We start with the target, a killer protein from a plasmid maintenance system in Corynebacterium; the sequence here may be only one domain of it. Proteins of this family are typically the toxin half of a toxin-antitoxin pair.

Target sequence: MTRAYRRKIQILAAARDEQDLRRVKSLHLERLQGNRSGTSSIRITKQFRLVIRFETGEDGRIAVVIELVDYH

The binder is a nanobody, a single antibody domain that reaches its target mainly through three loops, CDR1, CDR2 and CDR3. This is the parent we begin from.

Starting nanobody: QVQLQESGGGLVQPGGSLRLSCAASGDISRFMVMGWYRQSPGKQRELVATIFNVGFTTHVYSVKGRFTISRENAKNAWYLQMNSLKPEDTGVYYCHARSFSGEQSWGQGTQVTVSS

The predicted pose of the binder on its target:
């Protein structure tokens, strides 16, 4: 079980906006286009990415995971 | 190879509750992520809720506040508590897990029907 995985998920859980995630270069944040407009992807492992969306919560924006995607 | 088996589905009236269980045949601490998907008639399977090995959970907007994912490592199981059910929640619910090696496991599915 990798320390990088744990750190990346903790960063995601605490993130309030895309800037918080973009500061972490190993996440390789990418904004998605087309029918996935308004979402971003981040890399958790070499084989595994999350598609996320920020939504408004009580204390500002909160990251929500909407897809789990394999990388090839 | 870990096998997954869902239980707890059924027929329920709008506004009702169900609790889905996913029983794993092995140690779930090996999973990076565990979750629930659903598939409504004529639609593609969609992610509903996720719990990560470190304990962080997320739920899609359509079920936020109504559904709660949780787990019991000692029982090698995770759950989906579904409250305030709506007809649009009708579908087959699958539990799913992914190991750190990238291996995926799927249950066979349990039917949830919300109808008056």
């Amino acid at each position: 079980m990798t320390r990088a995985y744990r750190r990346k998920i903790q960063i995601l859980a605490a993130a309030r906006d895309e800037q918080d995630l973009r500061r972490v270069k190993s996440l390789h944040l990418e904004r998605l286009q087309g029918n996935r407009s308004g979402t971003s992807s981040i890399r958790i492992t070499k084989q595994f990415r999350l598609v996320i969306r920020f939504e408004t919560g009580e204390d500002g924006r909160i990251a929500v995971v909407i897809e789990l995607v394999d990388y090839h | 190879q870990v096998q997954l088996q869902e239980s707890g589905g059924g027929l329920v009236q709008p506004g009702g509750s169900l609790r889905l269980s996913c029983a794993a045949s092995g140690d779930i601490s090996r999973f990076m992520v565990m979750g629930w998907y659903r598939q409504s008639p004529g639609k593609q399977r969609e992610l509903v809720a996720t719990i990560f090995n470190v304990g962080f959970t997320t739920h899609v907007y359509s079920v936020k506040g109504r559904f709660t994912i949780s787990r019991e490592n000692a029982k090698n199981a995770w759950y989906l508590q579904m409250n305030s059910l709506k007809p649009e929640d009708t579908g087959v619910y699958y539990c799913h897990a992914r190991s750190f090696s990238g291996e995926q496991s799927w249950g066979q599915g349990t039917q949830v029907t919300v109808s008056s």

Residues are numbered sequentially along each chain, so these are not standard antibody numbers. And a caution for everything that follows: the structures and the changes in binding are all computed, and none has been measured at the bench.

How does the starting design sit? The target offers a helix carrying Tyr5, Arg6, Ile9, Leu12 and Ala13, beside strands carrying Phe48, Leu50, Val65 and Leu68. It is a largely greasy surface with charged residues around it. CDR2 does much of the work in the model. Its Phe52 reaches Tyr5, Ile9, Leu50 and Val65, and its Phe56 covers Ile9, Leu12 and Ala13. Val54 rests on Arg6 and Ile9, while Thr58 sits against Val65. The backbones of Met32, in CDR1, and Asn53, in CDR2, each hydrogen-bond to target Tyr5. In CDR3, Phe100 also meets Tyr5, Arg98 touches Phe48 and forms a salt bridge with Asp70, and Gln104 hydrogen-bonds to Asp70. From the framework, Leu47 leans on Ile66, Glu67 and Leu68.

## Step 1: F100V

The mutation F100V swaps a CDR3 aromatic for a small branched side chain. It is predicted to be neutral, so the parent stays as it is. Phe100 lies against target Tyr5; Val100 touches Met1 instead. Leu47 also loses its contact with Glu67. One greasy contact replaces another, which may be why the model sees little difference.

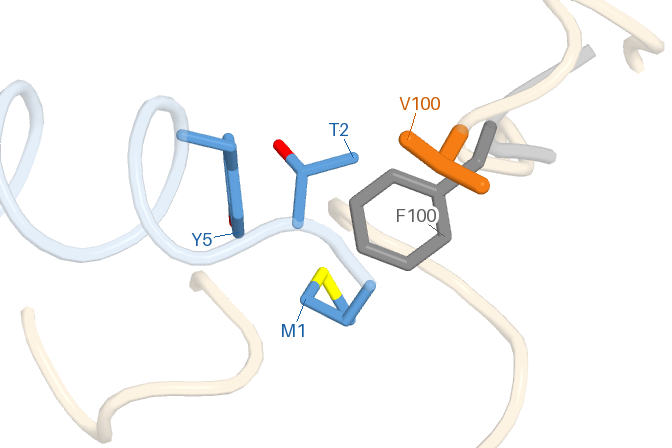
F100V in CDR3, with the old phenylalanine in gray, the new valine in orange, and target residues Met1, Thr2 and Tyr5 in blue. These views use one predicted model apiece and draw its polar contacts as dashes; the text follows the consensus of the predictions, so the two can differ.

## Step 2: S29Y/F56L/F100H

Three mutations arrive together: S29Y in CDR1, F56L in CDR2 and F100H in CDR3. The variant is expected to be a far weaker binder, and the parent is kept. In the parent, Ser29 has no steady contact, Phe56 covers Ile9, Leu12 and Ala13, and Phe100 meets Tyr5. The model cannot place the variant with confidence, so there are no new contacts to interpret. Trimming Phe56 and putting a more polar ring at 100 may both cost greasy contact, but the trio can't be separated.

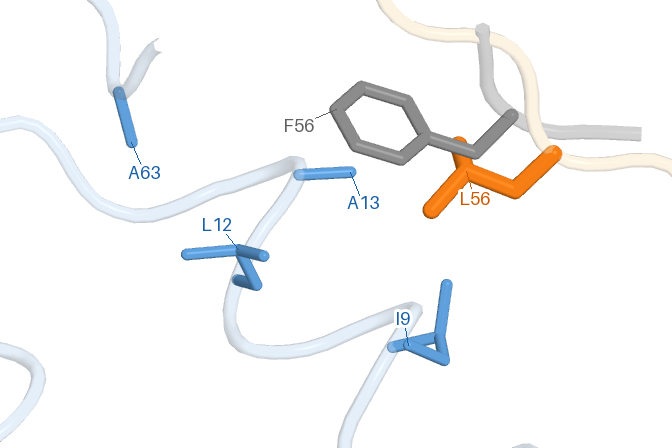
F56L in CDR2, shown with target residues Ile9, Leu12, Ala13 and Ala63.

## Step 3: M32E/T50L/V54Y

Here M32E changes CDR1, while T50L and V54Y change CDR2. The combination ranks lower in the model, and the parent remains unchanged. Tyr54 actually gains ground: it keeps Arg6 and Ile9, adds Tyr5 and Gln10, and hydrogen-bonds to the backbone of Gln10. Leu50 only grazes Val65 and Leu68. Glu32 keeps the backbone hydrogen bond to Tyr5 but loses Phe48, and Phe52 lets go of Leu50 and Val65. A plausible reason is that a charged Glu32 suits the greasy Phe48 poorly, though no single mutation is isolated.

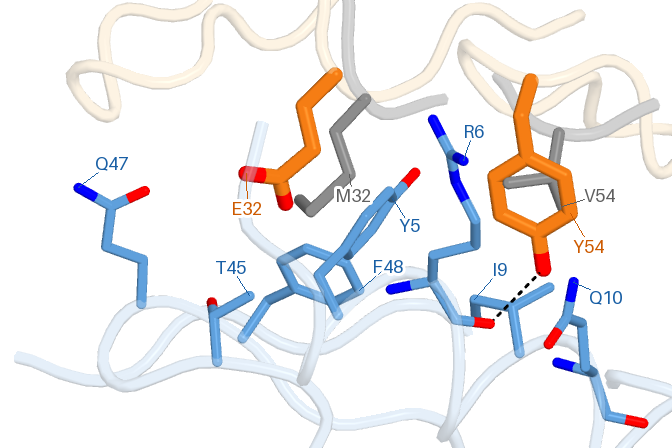
V54Y and M32E, shown with target residues Tyr5, Arg6, Ile9, Gln10, Thr45, Gln47 and Phe48.

## Step 4: S29Y/F52P

This step pairs S29Y in CDR1 with F52P in CDR2. By the model, the variant is much less likely to bind, so we return to the same parent. Phe52 spans Tyr5, Ile9, Leu50 and Val65 on the target, whereas Ser29 makes no steady contact. The variant's own placement is too uncertain to read. Proline is smaller than phenylalanine and has no aromatic ring, so it probably can't fill the same space; what Tyr29 contributes stays unknown.

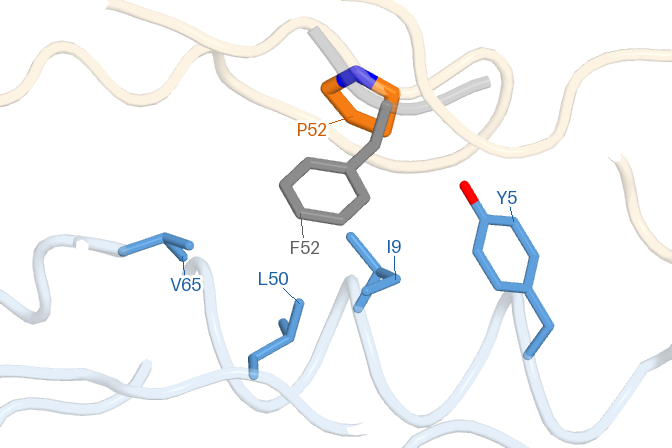
F52P laid onto the earlier design's pose, with target residues Tyr5, Ile9, Leu50 and Val65.

## Step 5: T50M/R98A

Now T50M in CDR2 comes with R98A in CDR3. The pair is predicted to be highly beneficial, and both mutations carry forward into a new parent. That may surprise you, because Arg98 gives up its salt bridge with target Asp70. Ala98 still touches Phe48, and Met50 merely brushes Val65 and Leu68. Elsewhere, Met32 gains Ile44, Val54 gains Tyr5, and the backbone of Gly102 hydrogen-bonds to Gln47, while Leu47 loses Glu67 and Leu68. The target carries more basic than acidic residues overall, so removing a positive charge may help, but the two mutations are not separated.

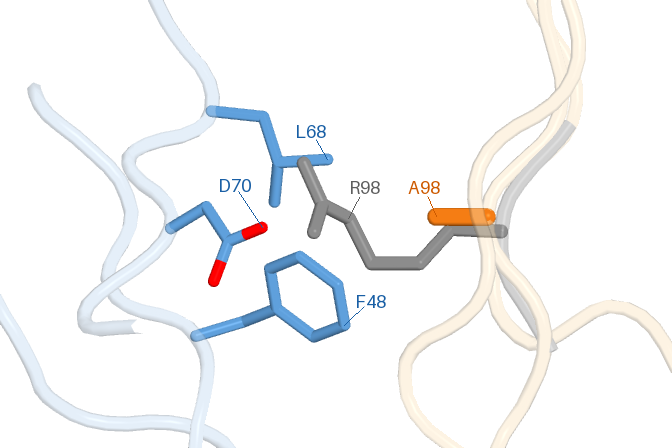
R98A in CDR3, shown with target residues Phe48, Leu68 and Asp70.

## Step 6: T58W

T58W places a large aromatic at the far end of CDR2. It is predicted to be strongly deleterious, and the parent from step 5 stands. In that parent, the side chain of Thr58 hydrogen-bonds to the backbone of Val65 and also rests against Val65. Trp58 keeps the Val65 contact and adds Leu12 and Ala13, but the hydrogen bond goes. So do Asn53's packing on Tyr5 and Gly102's backbone bond to Gln47. The likely problem is bulk: more contact here comes with losses elsewhere.

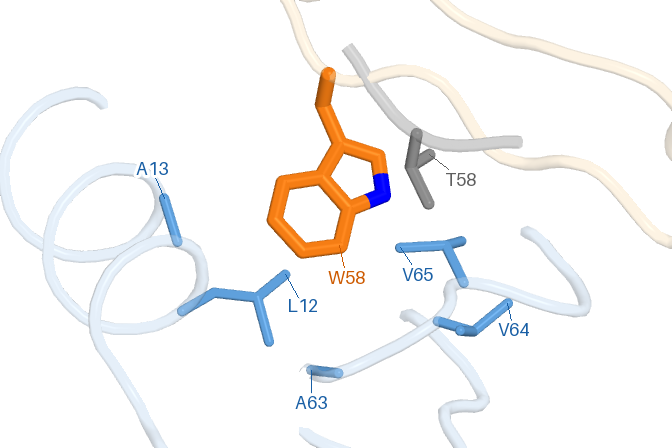
T58W in CDR2, shown with target residues Leu12, Ala13, Ala63, Val64 and Val65.

## Step 7: F52K/N53I

Two neighbours in CDR2 change, F52K and N53I. The double mutant ranks far lower, and the parent is retained. Before the change, Phe52 lies on Tyr5, Ile9 and Leu50, and Asn53 uses its backbone to hydrogen-bond to Tyr5. The model gives no trustworthy position for the mutant, so its contacts are unknown. A positively charged lysine is a poor substitute for phenylalanine on a greasy patch, which may account for part of the drop.

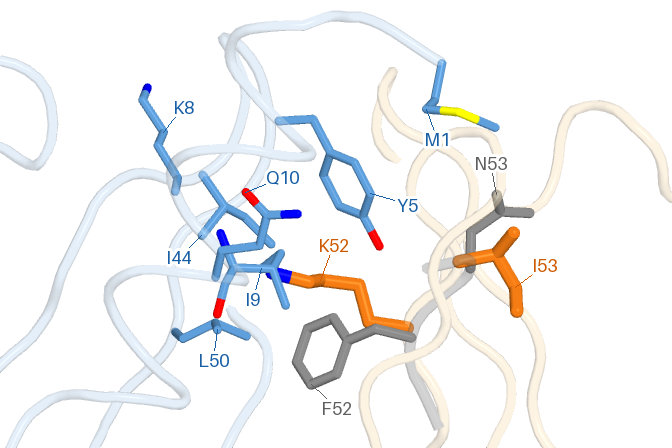
F52K and N53I laid onto the earlier design's pose, with target residues Met1, Tyr5, Lys8, Ile9, Gln10, Ile44 and Leu50.

## Step 8: T58A

T58A returns to position 58, this time with a small side chain and nothing else altered. The model expects a much weaker binder, so the parent does not change. Ala58 still touches Val65, but it has no hydroxyl and the hydrogen bond to Val65's backbone disappears. Leu47 also loses Ile66, Asn53 loses its packing on Tyr5, and Tyr61 loses Glu55. Losing that polar link is a reasonable explanation, since the greasy contact itself survives.

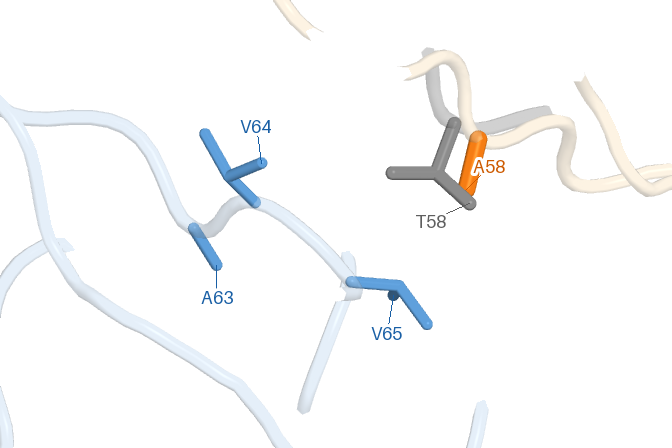
T58A in CDR2, shown with target residues Ala63, Val64 and Val65.

## Step 9: N53L/F56L

N53L and F56L put two leucines into CDR2. Together they are predicted to be harmful, and the parent holds. Leu53 only skims Tyr5, where Asn53 packs and makes a backbone hydrogen bond. Leu56 keeps Ile9 but no longer reaches Leu12 or Ala13. Leucine is smaller than phenylalanine, so reduced coverage of the helix may be part of the cost, alongside whatever is lost at 53.

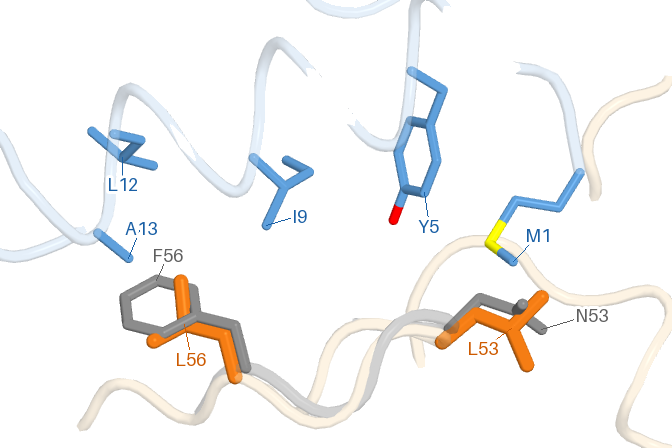
F56L and N53L, shown with target residues Met1, Tyr5, Ile9, Leu12 and Ala13.

## Step 10: F52Y/F56Y/A98Y

Three tyrosines go in at once: F52Y and F56Y in CDR2, and A98Y in CDR3. This variant is much less likely to bind, by the model, and the parent is unchanged. Phe52 and Phe56 cover the greasy helix and strand residues, while Ala98 sits on Phe48. With the tyrosines in place, no reliable pose emerges. Tyr98 is far larger than Ala98 and may crowd the interface, but either of the other two could matter as much.

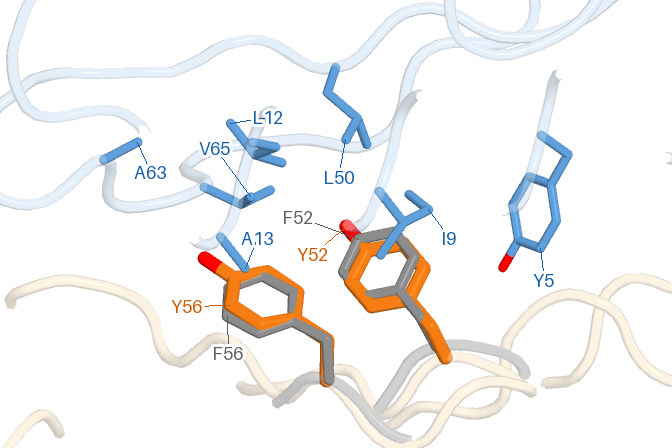
F52Y and F56Y, shown with target residues Tyr5, Ile9, Leu12, Ala13, Leu50, Ala63 and Val65.

## Step 11: F56Y/T58W

F56Y now joins T58W, the mutation we met alone in step 6. The pair is expected to be a weaker binder, and we keep the parent. Tyr56 holds Ile9 and Ala13 but drops Leu12. Trp58 touches Val64 and Val65 without Thr58's hydrogen bond, and Tyr61 loses Glu55. The fall is smaller than for T58W alone, so Tyr56 doesn't appear to add harm in this setting. The bulk of Trp58 remains the simpler suspect.

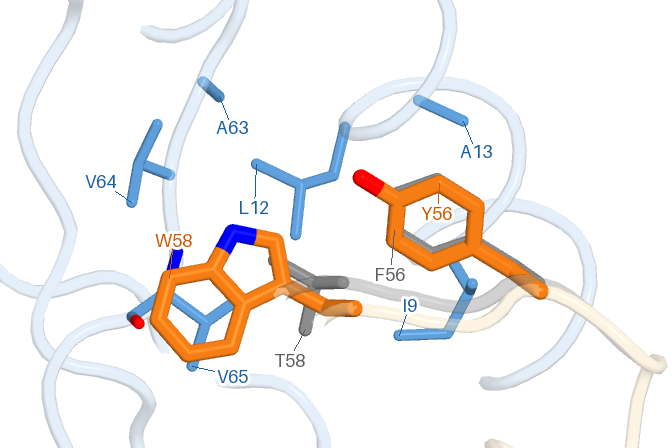
T58W and F56Y, shown with target residues Ile9, Leu12, Ala13, Ala63, Val64 and Val65.

## Step 12: F52Y/S101G/G102D

F52Y in CDR2 comes with S101G and G102D in CDR3. The model ranks the trio far lower, so the parent survives. Tyr52 keeps all of Phe52's contacts, with Tyr5, Ile9 and Leu50. Gly101 grazes Gln47 and Phe48. Asp102 packs on Gln47 but loses Gly102's backbone hydrogen bond to it, and Asn53 loses its own backbone bond to Tyr5. Those missing hydrogen bonds may explain the result better than any change in greasy contact.

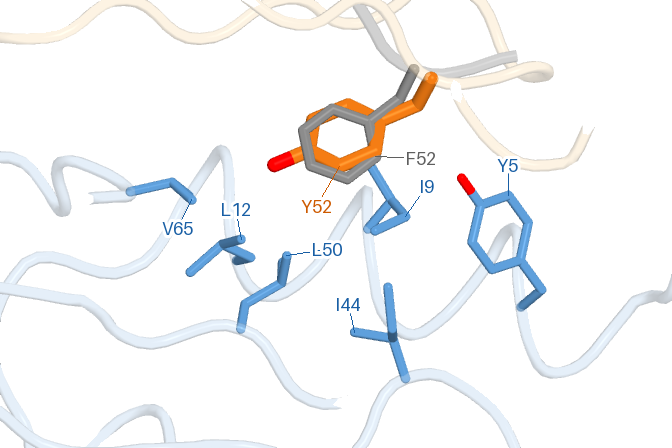
F52Y in CDR2, shown with target residues Tyr5, Ile9, Leu12, Ile44, Leu50 and Val65.

## Step 13: F52L/T58G/G102I

The next set is F52L and T58G in CDR2, plus G102I in CDR3. It is predicted to be severely harmful, and the parent stays in place. Leu52 keeps only Ile9, Gly58 has no steady contact, and Ile102 packs on Gln47 without the backbone hydrogen bond. Phe56 also lets go of Ile9, and both Asn53 and Val54 stop packing on Tyr5. Glycine has no side chain with which to replace Thr58's contacts, which may contribute, but three changes are tangled here.

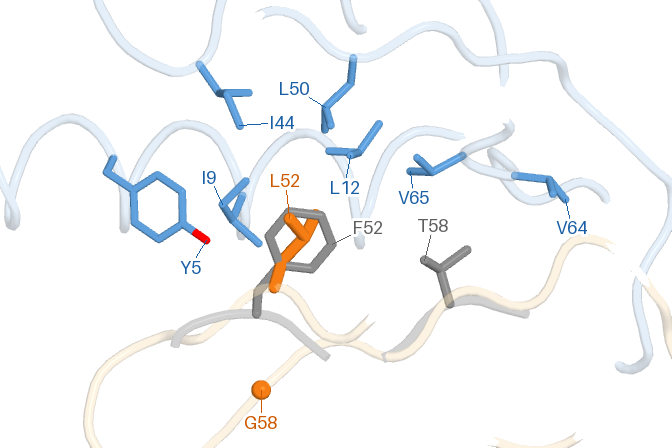
F52L and T58G, shown with target residues Tyr5, Ile9, Leu12, Ile44, Leu50, Val64 and Val65.

## Step 14: F52L/T58D

F52L appears again, now with T58D. This pair is predicted to be harmless, roughly level with the parent, which is therefore kept. Yet Leu52 again holds only Ile9, and Asp58 makes no steady contact. Leu47 regains Glu67 and Tyr61 gains Val65, while Asn53 and Val54 lose their packing on Tyr5. The contacts don't explain why this does so well. It does warn us that neither Phe52 nor the hydrogen bond from Thr58 is an absolute requirement in the model.

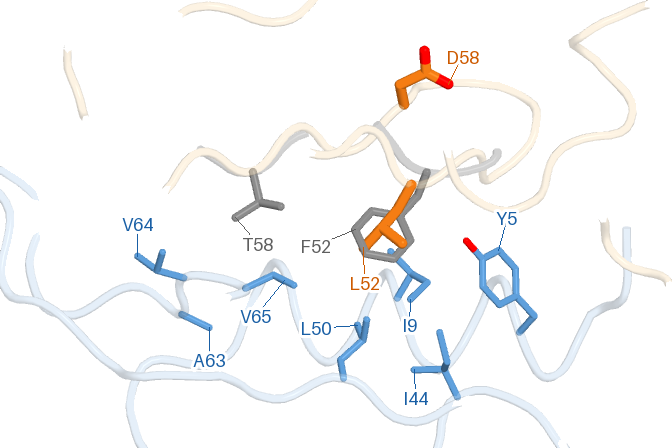
F52L and T58D, shown with target residues Tyr5, Ile9, Ile44, Leu50, Ala63, Val64 and Val65.

## Step 15: M50T/V54T/S101D

M50T restores the original threonine, V54T changes its CDR2 neighbour, and S101D adds an acid to CDR3. The trio is predicted to be beneficial, and all three mutations enter a new parent. Thr50 makes no steady contact. Thr54 keeps Arg6 and Ile9 but leaves Tyr5, and Asp101 still only brushes Gln47. Asn53 gains Met1, while Phe52 loses Tyr5. The contacts hardly account for the gain; a negative charge facing a mostly basic target may help, but that is a guess about one of three changes.

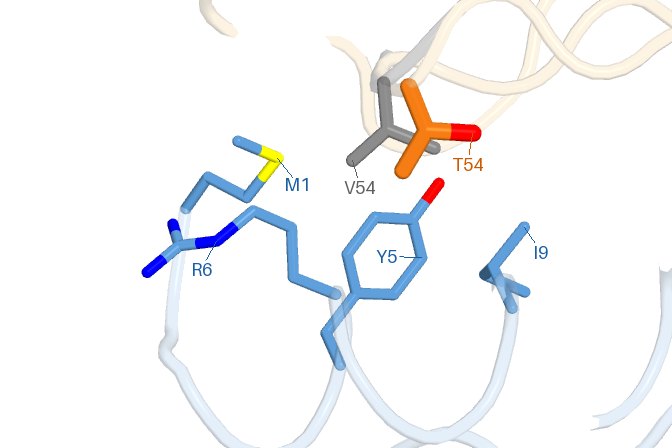
V54T in CDR2, shown with target residues Met1, Tyr5, Arg6 and Ile9.

## Step 16: T58P/F100L

T58P in CDR2 is combined with F100L in CDR3. The variant ranks lower than the step 15 parent, which stays. Pro58 still touches Val65 but has no hydroxyl to hydrogen-bond with its backbone. Leu100 keeps Tyr5 and loses Met1. His59 and Tyr61 form new backbone bonds with Val65, but Leu47 loses Val65 and Ile66, and Phe52 loses Val65. The missing side-chain hydrogen bond may weigh in, though Leu100 can't be excluded.

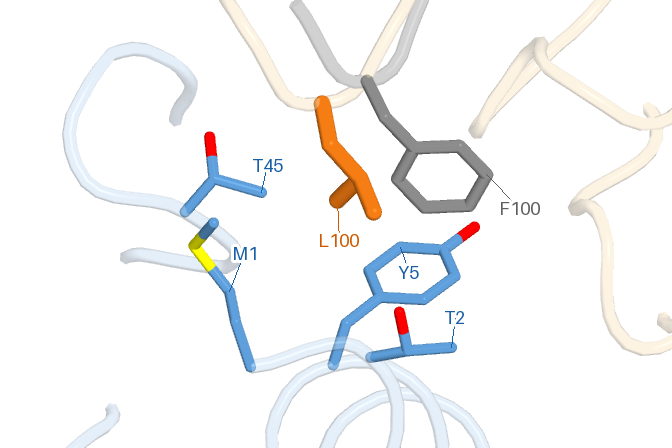
F100L in CDR3, shown with target residues Met1, Thr2, Tyr5 and Thr45.

## Step 17: T58S

T58S is a single, conservative mutation that removes one methyl group. It is expected to be a stronger binder and becomes the parent. Ser58 keeps both the hydrogen bond to Val65's backbone and the packing on Val65, while Tyr61 loses Glu55. Serine may simply fit more easily here, being smaller while retaining the hydroxyl.

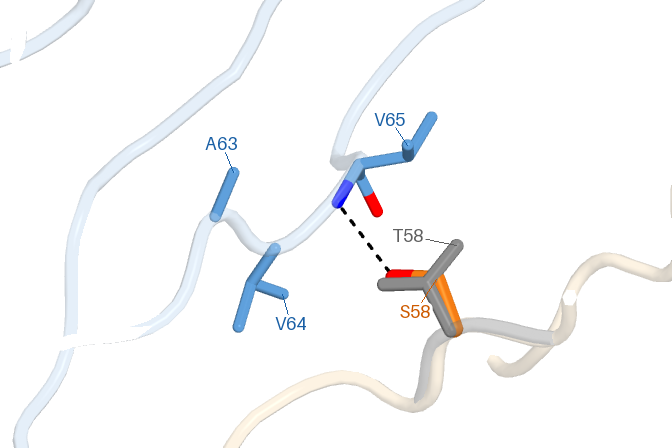
T58S in CDR2, shown with target residues Ala63, Val64 and Val65.

## Where the design ends up

That was the last step, and its variant is the overall best. It differs from the starting nanobody by V54T, T58S, R98A and S101D, and it is predicted to bind far more strongly.

Final nanobody: QVQLQESGGGLVQPGGSLRLSCAASGDISRFMVMGWYRQSPGKQRELVATIFNTGFTSHVYSVKGRFTISRENAKNAWYLQMNSLKPEDTGVYYCHAASFDGEQSWGQGTQVTVSS

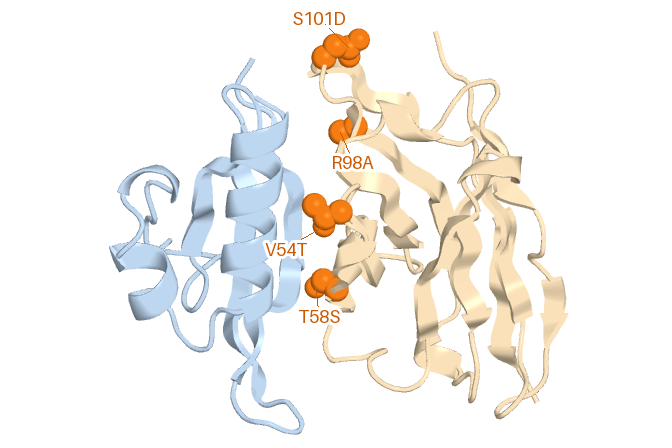
The whole final complex, with the target in pale blue, the nanobody in pale orange, and the side chains that differ from the start as orange spheres.

## What this target wants from a binder

The predictions favor a greasy CDR2 surface against the helix and neighbouring strands. Position 52 mostly favors phenylalanine, on Ile9, Leu50 and Val65. Lysine, proline and tyrosine there all appear in much weaker combinations, while leucine is tolerated in one pairing and not in another. Position 56 also favors phenylalanine, over Ile9, Leu12 and Ala13. Leucine and tyrosine occur only in weaker variants, never tested alone.

Position 58 gives the clearest lesson, because three mutations are tested singly. It favors a small side chain with a hydroxyl: serine over threonine, and both well ahead of alanine or tryptophan. The neutral pair containing Asp58 keeps this from being a strict rule. At 54, threonine sits well on Arg6 and Ile9 in a better combination, whereas tyrosine gains contacts in a worse one.

Tyr5 is met by the backbones of Met32 and Asn53, and the combinations that alter those two residues all rank lower. Gly102 is best left alone, since both sets replacing it lose its backbone bond to Gln47 and fall far. Position 100 needs something greasy but not necessarily aromatic, as valine alone is neutral. At 98, small alanine on Phe48 belongs to a much better pair, and Asp101 to a better trio, so both are promising but unproven individually.

What to avoid, then, is charge or lost bulk on the greasy CDR2 patch, oversized side chains at 58, and judging a mutation by its number of contacts. Here, a lost salt bridge accompanies a large predicted gain, and added contacts often accompany a loss.